Fitting a nanobody to a DUF6908 domain

The site on this DUF6908 domain-containing protein, from an unclassified Bdellovibrionales bacterium, mixes greasy and aromatic side chains with histidines and charged groups. A binder has to cover the nonpolar surface without stranding polar atoms that would otherwise bond to water. All structures and binding effects here are model predictions, so experiments might show something different.

Target: MNKKAPLQKEETMKTAIEKILKSHNQLDAFNRGDGFHIRIVNEPYMPLSIERHGSTVTVTHYFEANGDLVPDPDMEFTVMPDGAWLPVAIQHSTGHYFRSFDLDDQGSQLVKPKMLRDLQSFARQWGRNLIAQGFARIIKAAAS

Starting nanobody: EVQLVESGGGLVQAGGSLRLSCVASGITIKGLLMAWYRQPPGNERDWVATIFGESTNYADSVKGRFTVSRDNAKNTLYLQMNSLEPEDTATYYCWDGLNNIWGQGTLVTVSS

Numbering runs sequentially along each chain, not by an antibody scheme. Every swap is in the binder, and each trial is compared with the baseline, the best design so far.

Q: Trial 1 changes asparagine 57 to phenylalanine in CDR2, where the asparagine rests against target His96 and Phe98. What happens?

A: Predicted binding is much weaker, and no reliable pose emerges. A rigid ring may be hard to fit beside the target's own rings. The starting design remains the baseline.

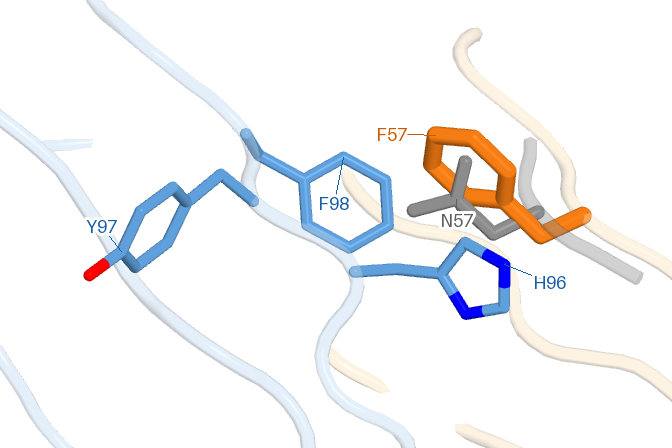
Asparagine 57 to phenylalanine near target His96, Tyr97 and Phe98, with the old side chain gray, the new one orange and target residues blue. In every panel, a dashed line is a polar contact in that particular model; the text goes by what most predictions agree on, which may be fewer bonds.

Q: Trial 2 takes CDR2 glutamate 54 to glycine. The glutamate only grazes target Lys114. How does this compare?

A: Predicted binding is essentially unchanged, so the baseline stays. Glycine lies at the fringe of target Lys114 and Asp118, suggesting that the glutamate contributes little here.

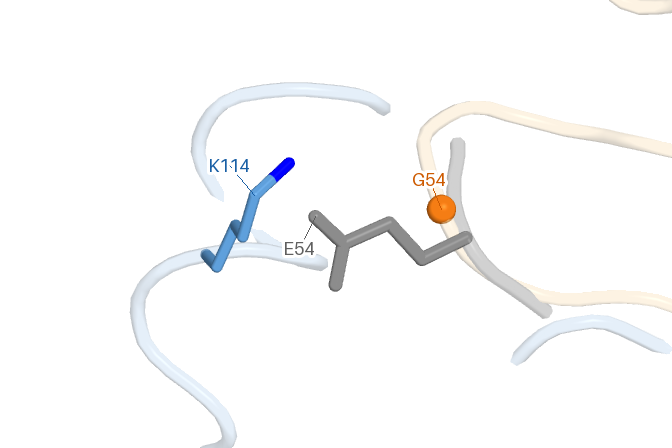
Glutamate 54 to glycine beside target Lys114.

Q: CDR2 glycine 53 just brushes target Asp118. What follows in trial 3, from glycine 53 to arginine?

A: The variant is far less likely to bind, by the model, and has no trustworthy pose. Arginine could pair with aspartate in principle, but may lack room or be repelled by target Lys114. The swap is dropped.

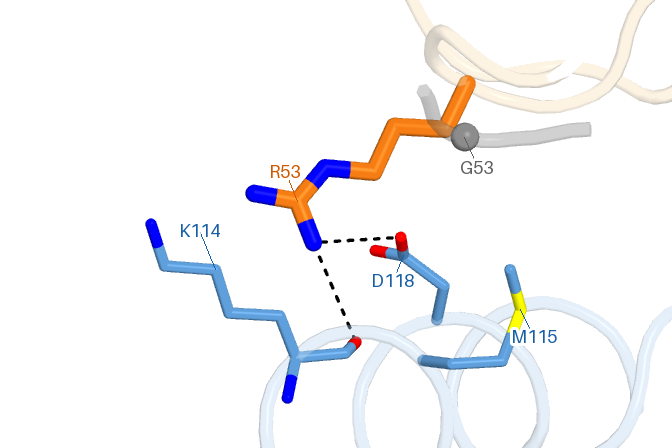
Glycine 53 to arginine near target Lys114, Met115 and Asp118.

Q: Trial 4 combines glycine 53 to arginine, by target Asp118, with asparagine 57 to methionine, by target His96 and Phe98. What is the result?

A: The pair is computed to be strongly unfavorable and is discarded, again without a credible pose. Arginine alone does as much, so this says little about methionine.

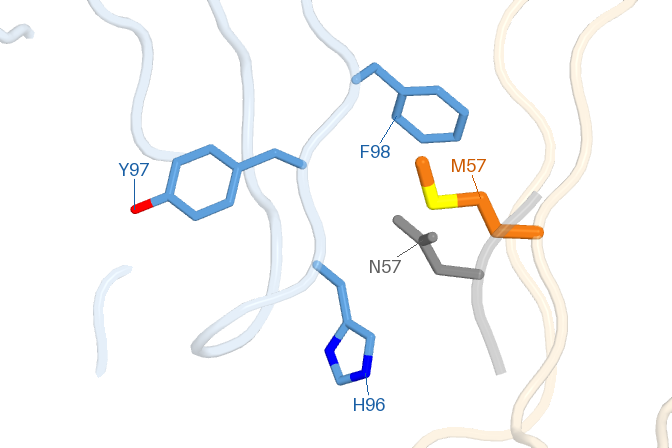
Asparagine 57 to methionine near target His96, Tyr97 and Phe98.

Q: Trial 5 changes asparagine 57 to tyrosine, at the same contact with target His96 and Phe98. What do you expect?

A: The swap is expected to reduce affinity and is not kept. Tyrosine meets target Phe98, but the pose shifts and binder Tyr37 loses its hydrogen bond to target His92. As with phenylalanine, the original arrangement seems to accommodate a ring poorly.

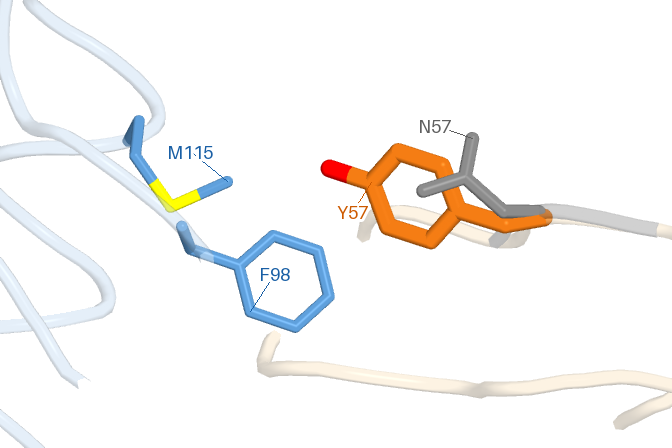
Asparagine 57 to tyrosine with target Phe98 and Met115, the earlier binder overlaid on the variant's pose.

Q: CDR3 leucine 98 sits against Phe122, Gln125 and Trp126 on a target helix. How does trial 6, leucine 98 to phenylalanine, fare?

A: Predicted binding is far weaker, and the model cannot place the binder reliably. Both residues are hydrophobic, so size or shape is the probable obstacle. Leucine stays.

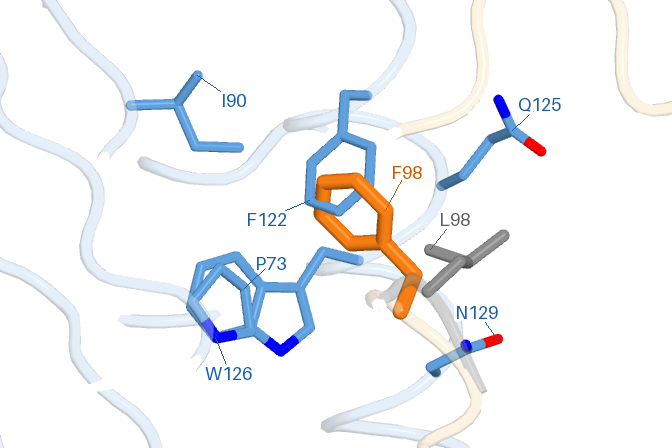
Leucine 98 to phenylalanine near target Phe122, Gln125 and Trp126, the variant overlaid on the baseline pose.

Q: Trial 7 makes two swaps, leucine 33 to serine in CDR1 and tryptophan 95 to tyrosine in CDR3. The leucine touches target Ile90, Phe98 and Phe122, and the tryptophan target Asp72 and His92. What is the effect?

A: The variant is less likely to bind, by the model, and is set aside. Serine hydrogen-bonds to target His92 and tyrosine to target Asp72, while binder Tyr37 loses His92. The new bonds probably cannot repay the lost packing, though neither swap is tested alone.

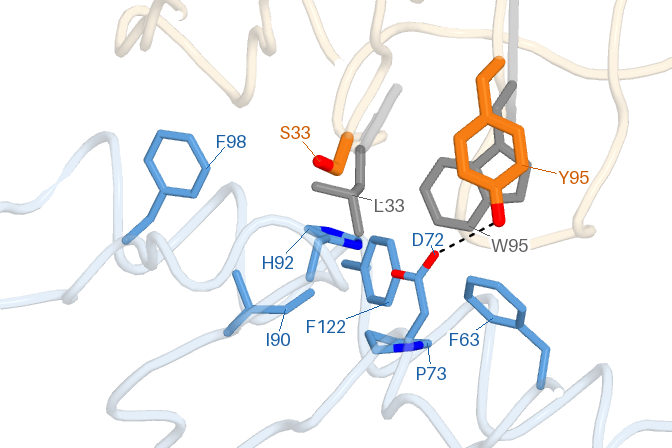
Leucine 33 to serine and tryptophan 95 to tyrosine among target Asp72, Ile90, His92, Phe98 and Phe122.

Q: CDR3 asparagine 100 lies against target Met46. What does trial 8, asparagine 100 to leucine, do?

A: It is expected to enhance affinity greatly, and becomes the baseline. Leucine keeps target Met46 and also reaches His61. A nonpolar side chain likely suits this patch because it can be buried without giving up hydrogen bonds to water.

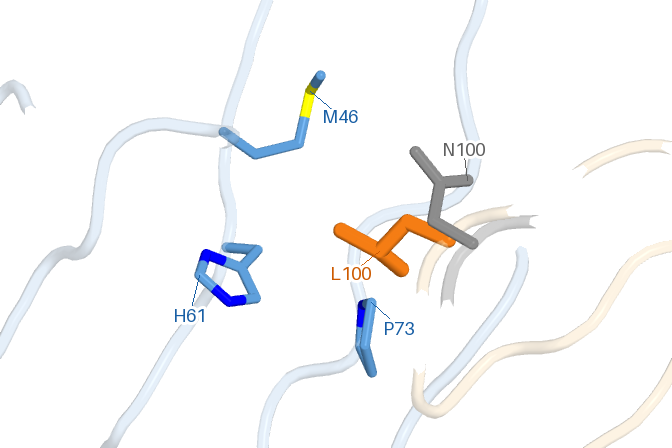
Asparagine 100 to leucine with target Met46, His61 and Pro73.

Q: Trial 9 pairs glycine 31 to leucine in CDR1 with asparagine 57 to lysine. The glycine skims target Asp118, and the asparagine now rests on target Phe98. How does the pair do?

A: Predicted binding is stronger, and both swaps carry forward. Lysine lies along target His96 and Phe98, perhaps helped by its flexibility. Leucine makes no lasting contact, but binder Leu32 gains target Asp118 and Ser121, and binder Ile29 gains target Gln125. Either swap could be responsible.

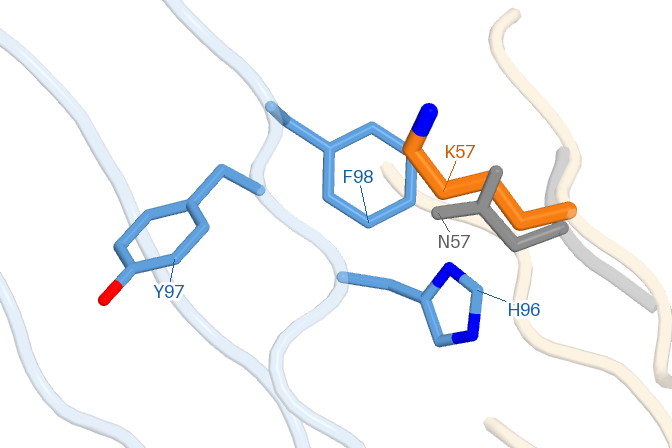
Asparagine 57 to lysine with target His96, Tyr97 and Phe98.

Q: Trial 10 changes CDR1 leucine 32 to phenylalanine and glycine 53 to threonine. The leucine covers target Asp118, Ser121 and Phe122, while the glycine hardly reaches Asp118. What happens?

A: The combination is computed to be unfavorable and is dropped. Threonine hydrogen-bonds to target Asp118, but phenylalanine misses that residue, and binder Tyr37 loses its bond to target His92. Added bulk at either position may disturb the fit.

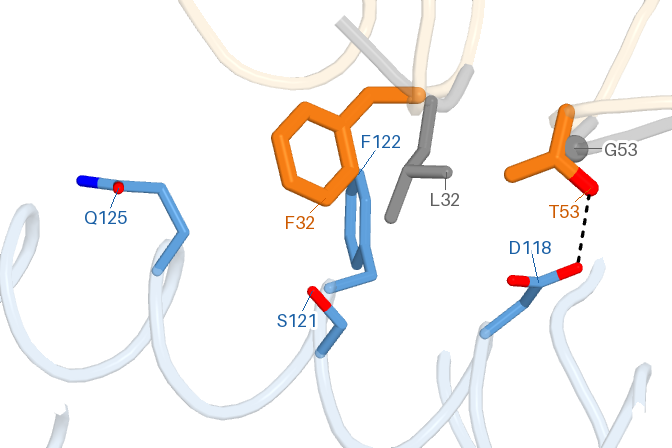
Leucine 32 to phenylalanine and glycine 53 to threonine with target Asp118, Ser121, Phe122 and Gln125.

Q: Trial 11 takes CDR1 isoleucine 29 to glycine and CDR2 threonine 50 to serine. The isoleucine touches target Gln125, and the threonine hydrogen-bonds to target His92 and meets Phe98. What is the outcome?

A: This design is more likely to bind, by the model, and is the new baseline. Serine retains the threonine's contacts, while glycine nearly leaves Gln125. Binder Leu33 gains target Ile90 and His92, and binder Tyr37 gains target Pro71. One or both smaller residues may let the surfaces settle together.

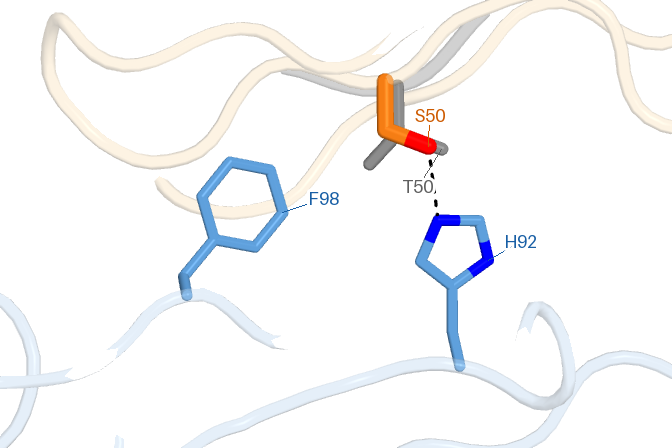
Threonine 50 to serine with target His92 and Phe98.

Q: Trial 12 swaps leucine 32 to proline and CDR2 phenylalanine 52 to valine. The leucine lies on target Asp118, Ser121 and Phe122, and the ring sits among target Ile90, Phe98, Met115, Asp118, Leu119 and Phe122. What follows?

A: The swaps are expected to reduce affinity sharply, and neither is kept. Valine reaches only target Phe98, and proline meets target Phe122 and Gln125. Emptying a hydrophobic pocket is a likely cause, though proline may also distort CDR1.

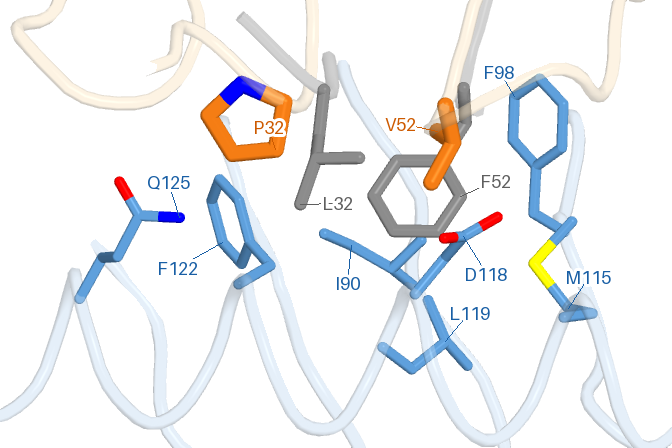
Phenylalanine 52 to valine and leucine 32 to proline with target Ile90, Phe98, Met115, Leu119 and Phe122.

Q: Trial 13 changes serine 50 to tyrosine. The serine bonds to target His92 and touches Phe98. How does it compare?

A: Predicted binding is much weaker, so serine stays. The binder adopts a different pose, with tyrosine bonding to target Lys9 and Asp82 and lying on Met80 and Pro81. The original space apparently fits serine or threonine but not a ring.

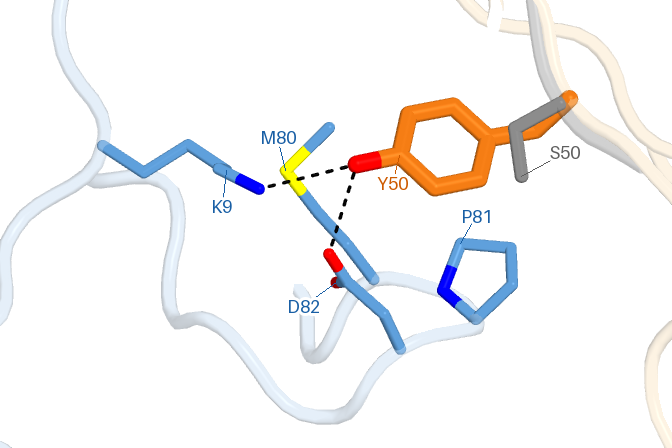
Serine 50 to tyrosine with target Lys9, Met80, Pro81 and Asp82, the earlier binder overlaid on the variant's pose.

Q: Trial 14 makes the swaps lysine 57 to asparagine and leucine 100 to asparagine. The lysine spans target His96, Tyr97 and Phe98, bonding to the Tyr97 backbone, and the leucine touches target Met46, His61 and Pro73. What do you expect?

A: The pair is computed to be unfavorable, and the baseline holds. Asn57 keeps the backbone bond but packs only against target Phe98, while Asn100 retains only target Met46. Trial 8 suggests that losing the leucine explains at least part of this.

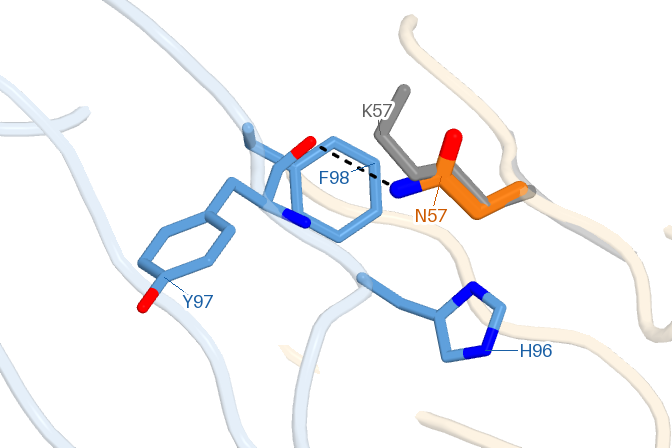
Lysine 57 to asparagine with target His96, Tyr97 and Phe98.

Q: Trial 15 changes CDR1 lysine 30 to glutamine and CDR3 glycine 97 to leucine. The lysine's backbone bonds to target Gln125, and the glycine grazes target Pro73 and Phe122. What is the effect?

A: The variant is far less likely to bind, by the model, and is discarded. Leucine contacts target Asp72, Pro73 and His92, but binder Leu33 and Tyr37 lose their packing on His92, and the Gln125 bond disappears. Crowding by leucine is plausible, though unproven.

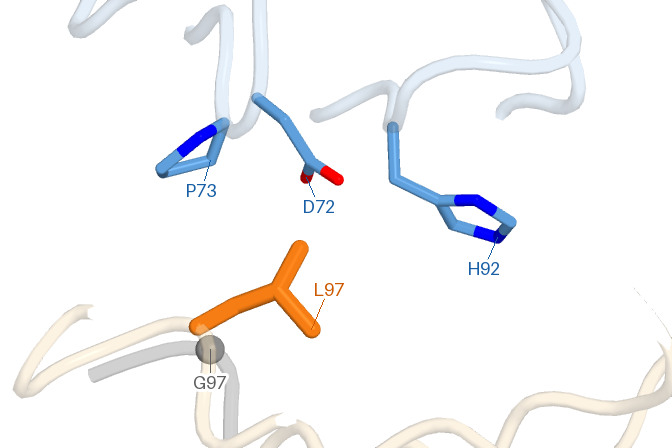
Glycine 97 to leucine with target Asp72, Pro73 and His92.

Q: Trial 16 takes lysine 30 to aspartate and lysine 57 to isoleucine. The first bonds through its backbone to target Gln125, and the second runs along target His96, Tyr97 and Phe98. What happens?

A: Predicted binding is about the same, and the baseline is retained. Aspartate preserves the backbone bond, and isoleucine still meets target His96 and Phe98. Unless the effects cancel, neither position needs a positive charge.

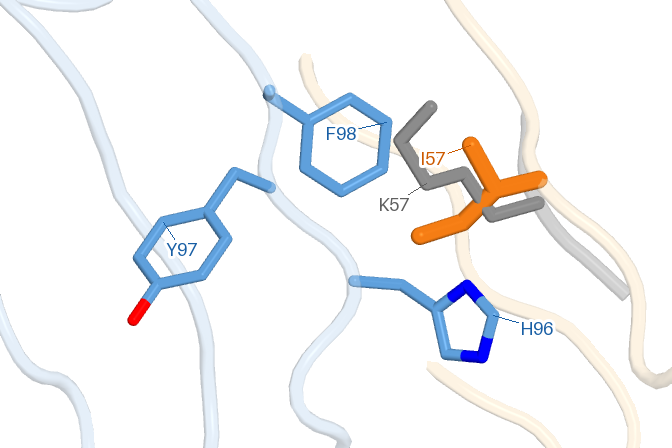
Lysine 57 to isoleucine with target His96, Tyr97 and Phe98.

Q: Trial 17 swaps leucine 32 to glutamine and leucine 33 to arginine. The first touches target Asp118, Ser121 and Phe122, and the second target Ile90, His92 and Phe122. How does it fare?

A: The swaps are expected to reduce affinity greatly, and no dependable pose remains. Burying polar or charged groups against target Ile90 and Phe122 is probably costly. Both leucines stay.

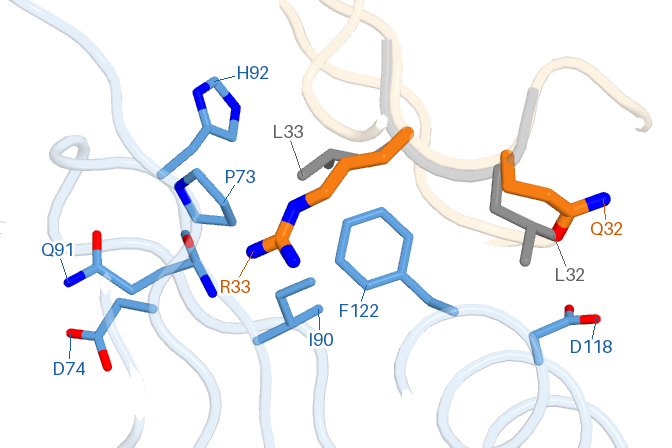
Leucine 32 to glutamine and leucine 33 to arginine near target Ile90, His92, Asp118 and Phe122, the variant overlaid on the baseline pose.

The best design comes from trial 11 and carries isoleucine 29 to glycine, glycine 31 to leucine, threonine 50 to serine, asparagine 57 to lysine and asparagine 100 to leucine. Its predicted binding is much stronger than the starting design's, and the model is confident in its interface.

Final nanobody: EVQLVESGGGLVQAGGSLRLSCVASGITGKLLLMAWYRQPPGNERDWVASIFGESTKYADSVKGRFTVSRDNAKNTLYLQMNSLEPEDTATYYCWDGLNLIWGQGTLVTVSS

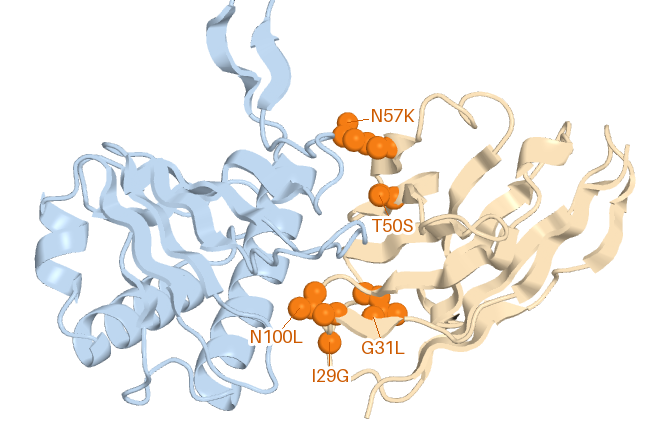
The final complex, with the target pale blue, the binder pale orange and side chains that differ from the start as orange spheres.

The predictions favor closely fitted hydrophobic side chains: binder Phe52 in the pocket around target Ile90, Phe98 and Leu119, binder Leu32, Leu33 and Leu98 around target Phe122, and binder Leu100 on target Met46 and His61. That last leucine is the only gain traced to a single swap. At target His92, they favor a small hydroxyl residue at binder position 50, alongside binder Tyr37 and Trp95. Binder position 57 appears to accept lysine or isoleucine against target His96 and Phe98.

They disfavor rings at binder positions 50, 57 and 98 and arginine at 53. Less certainly, since these swaps come in pairs, they argue against polar residues at binder positions 32 and 33, shrinking Phe52 and enlarging Gly97.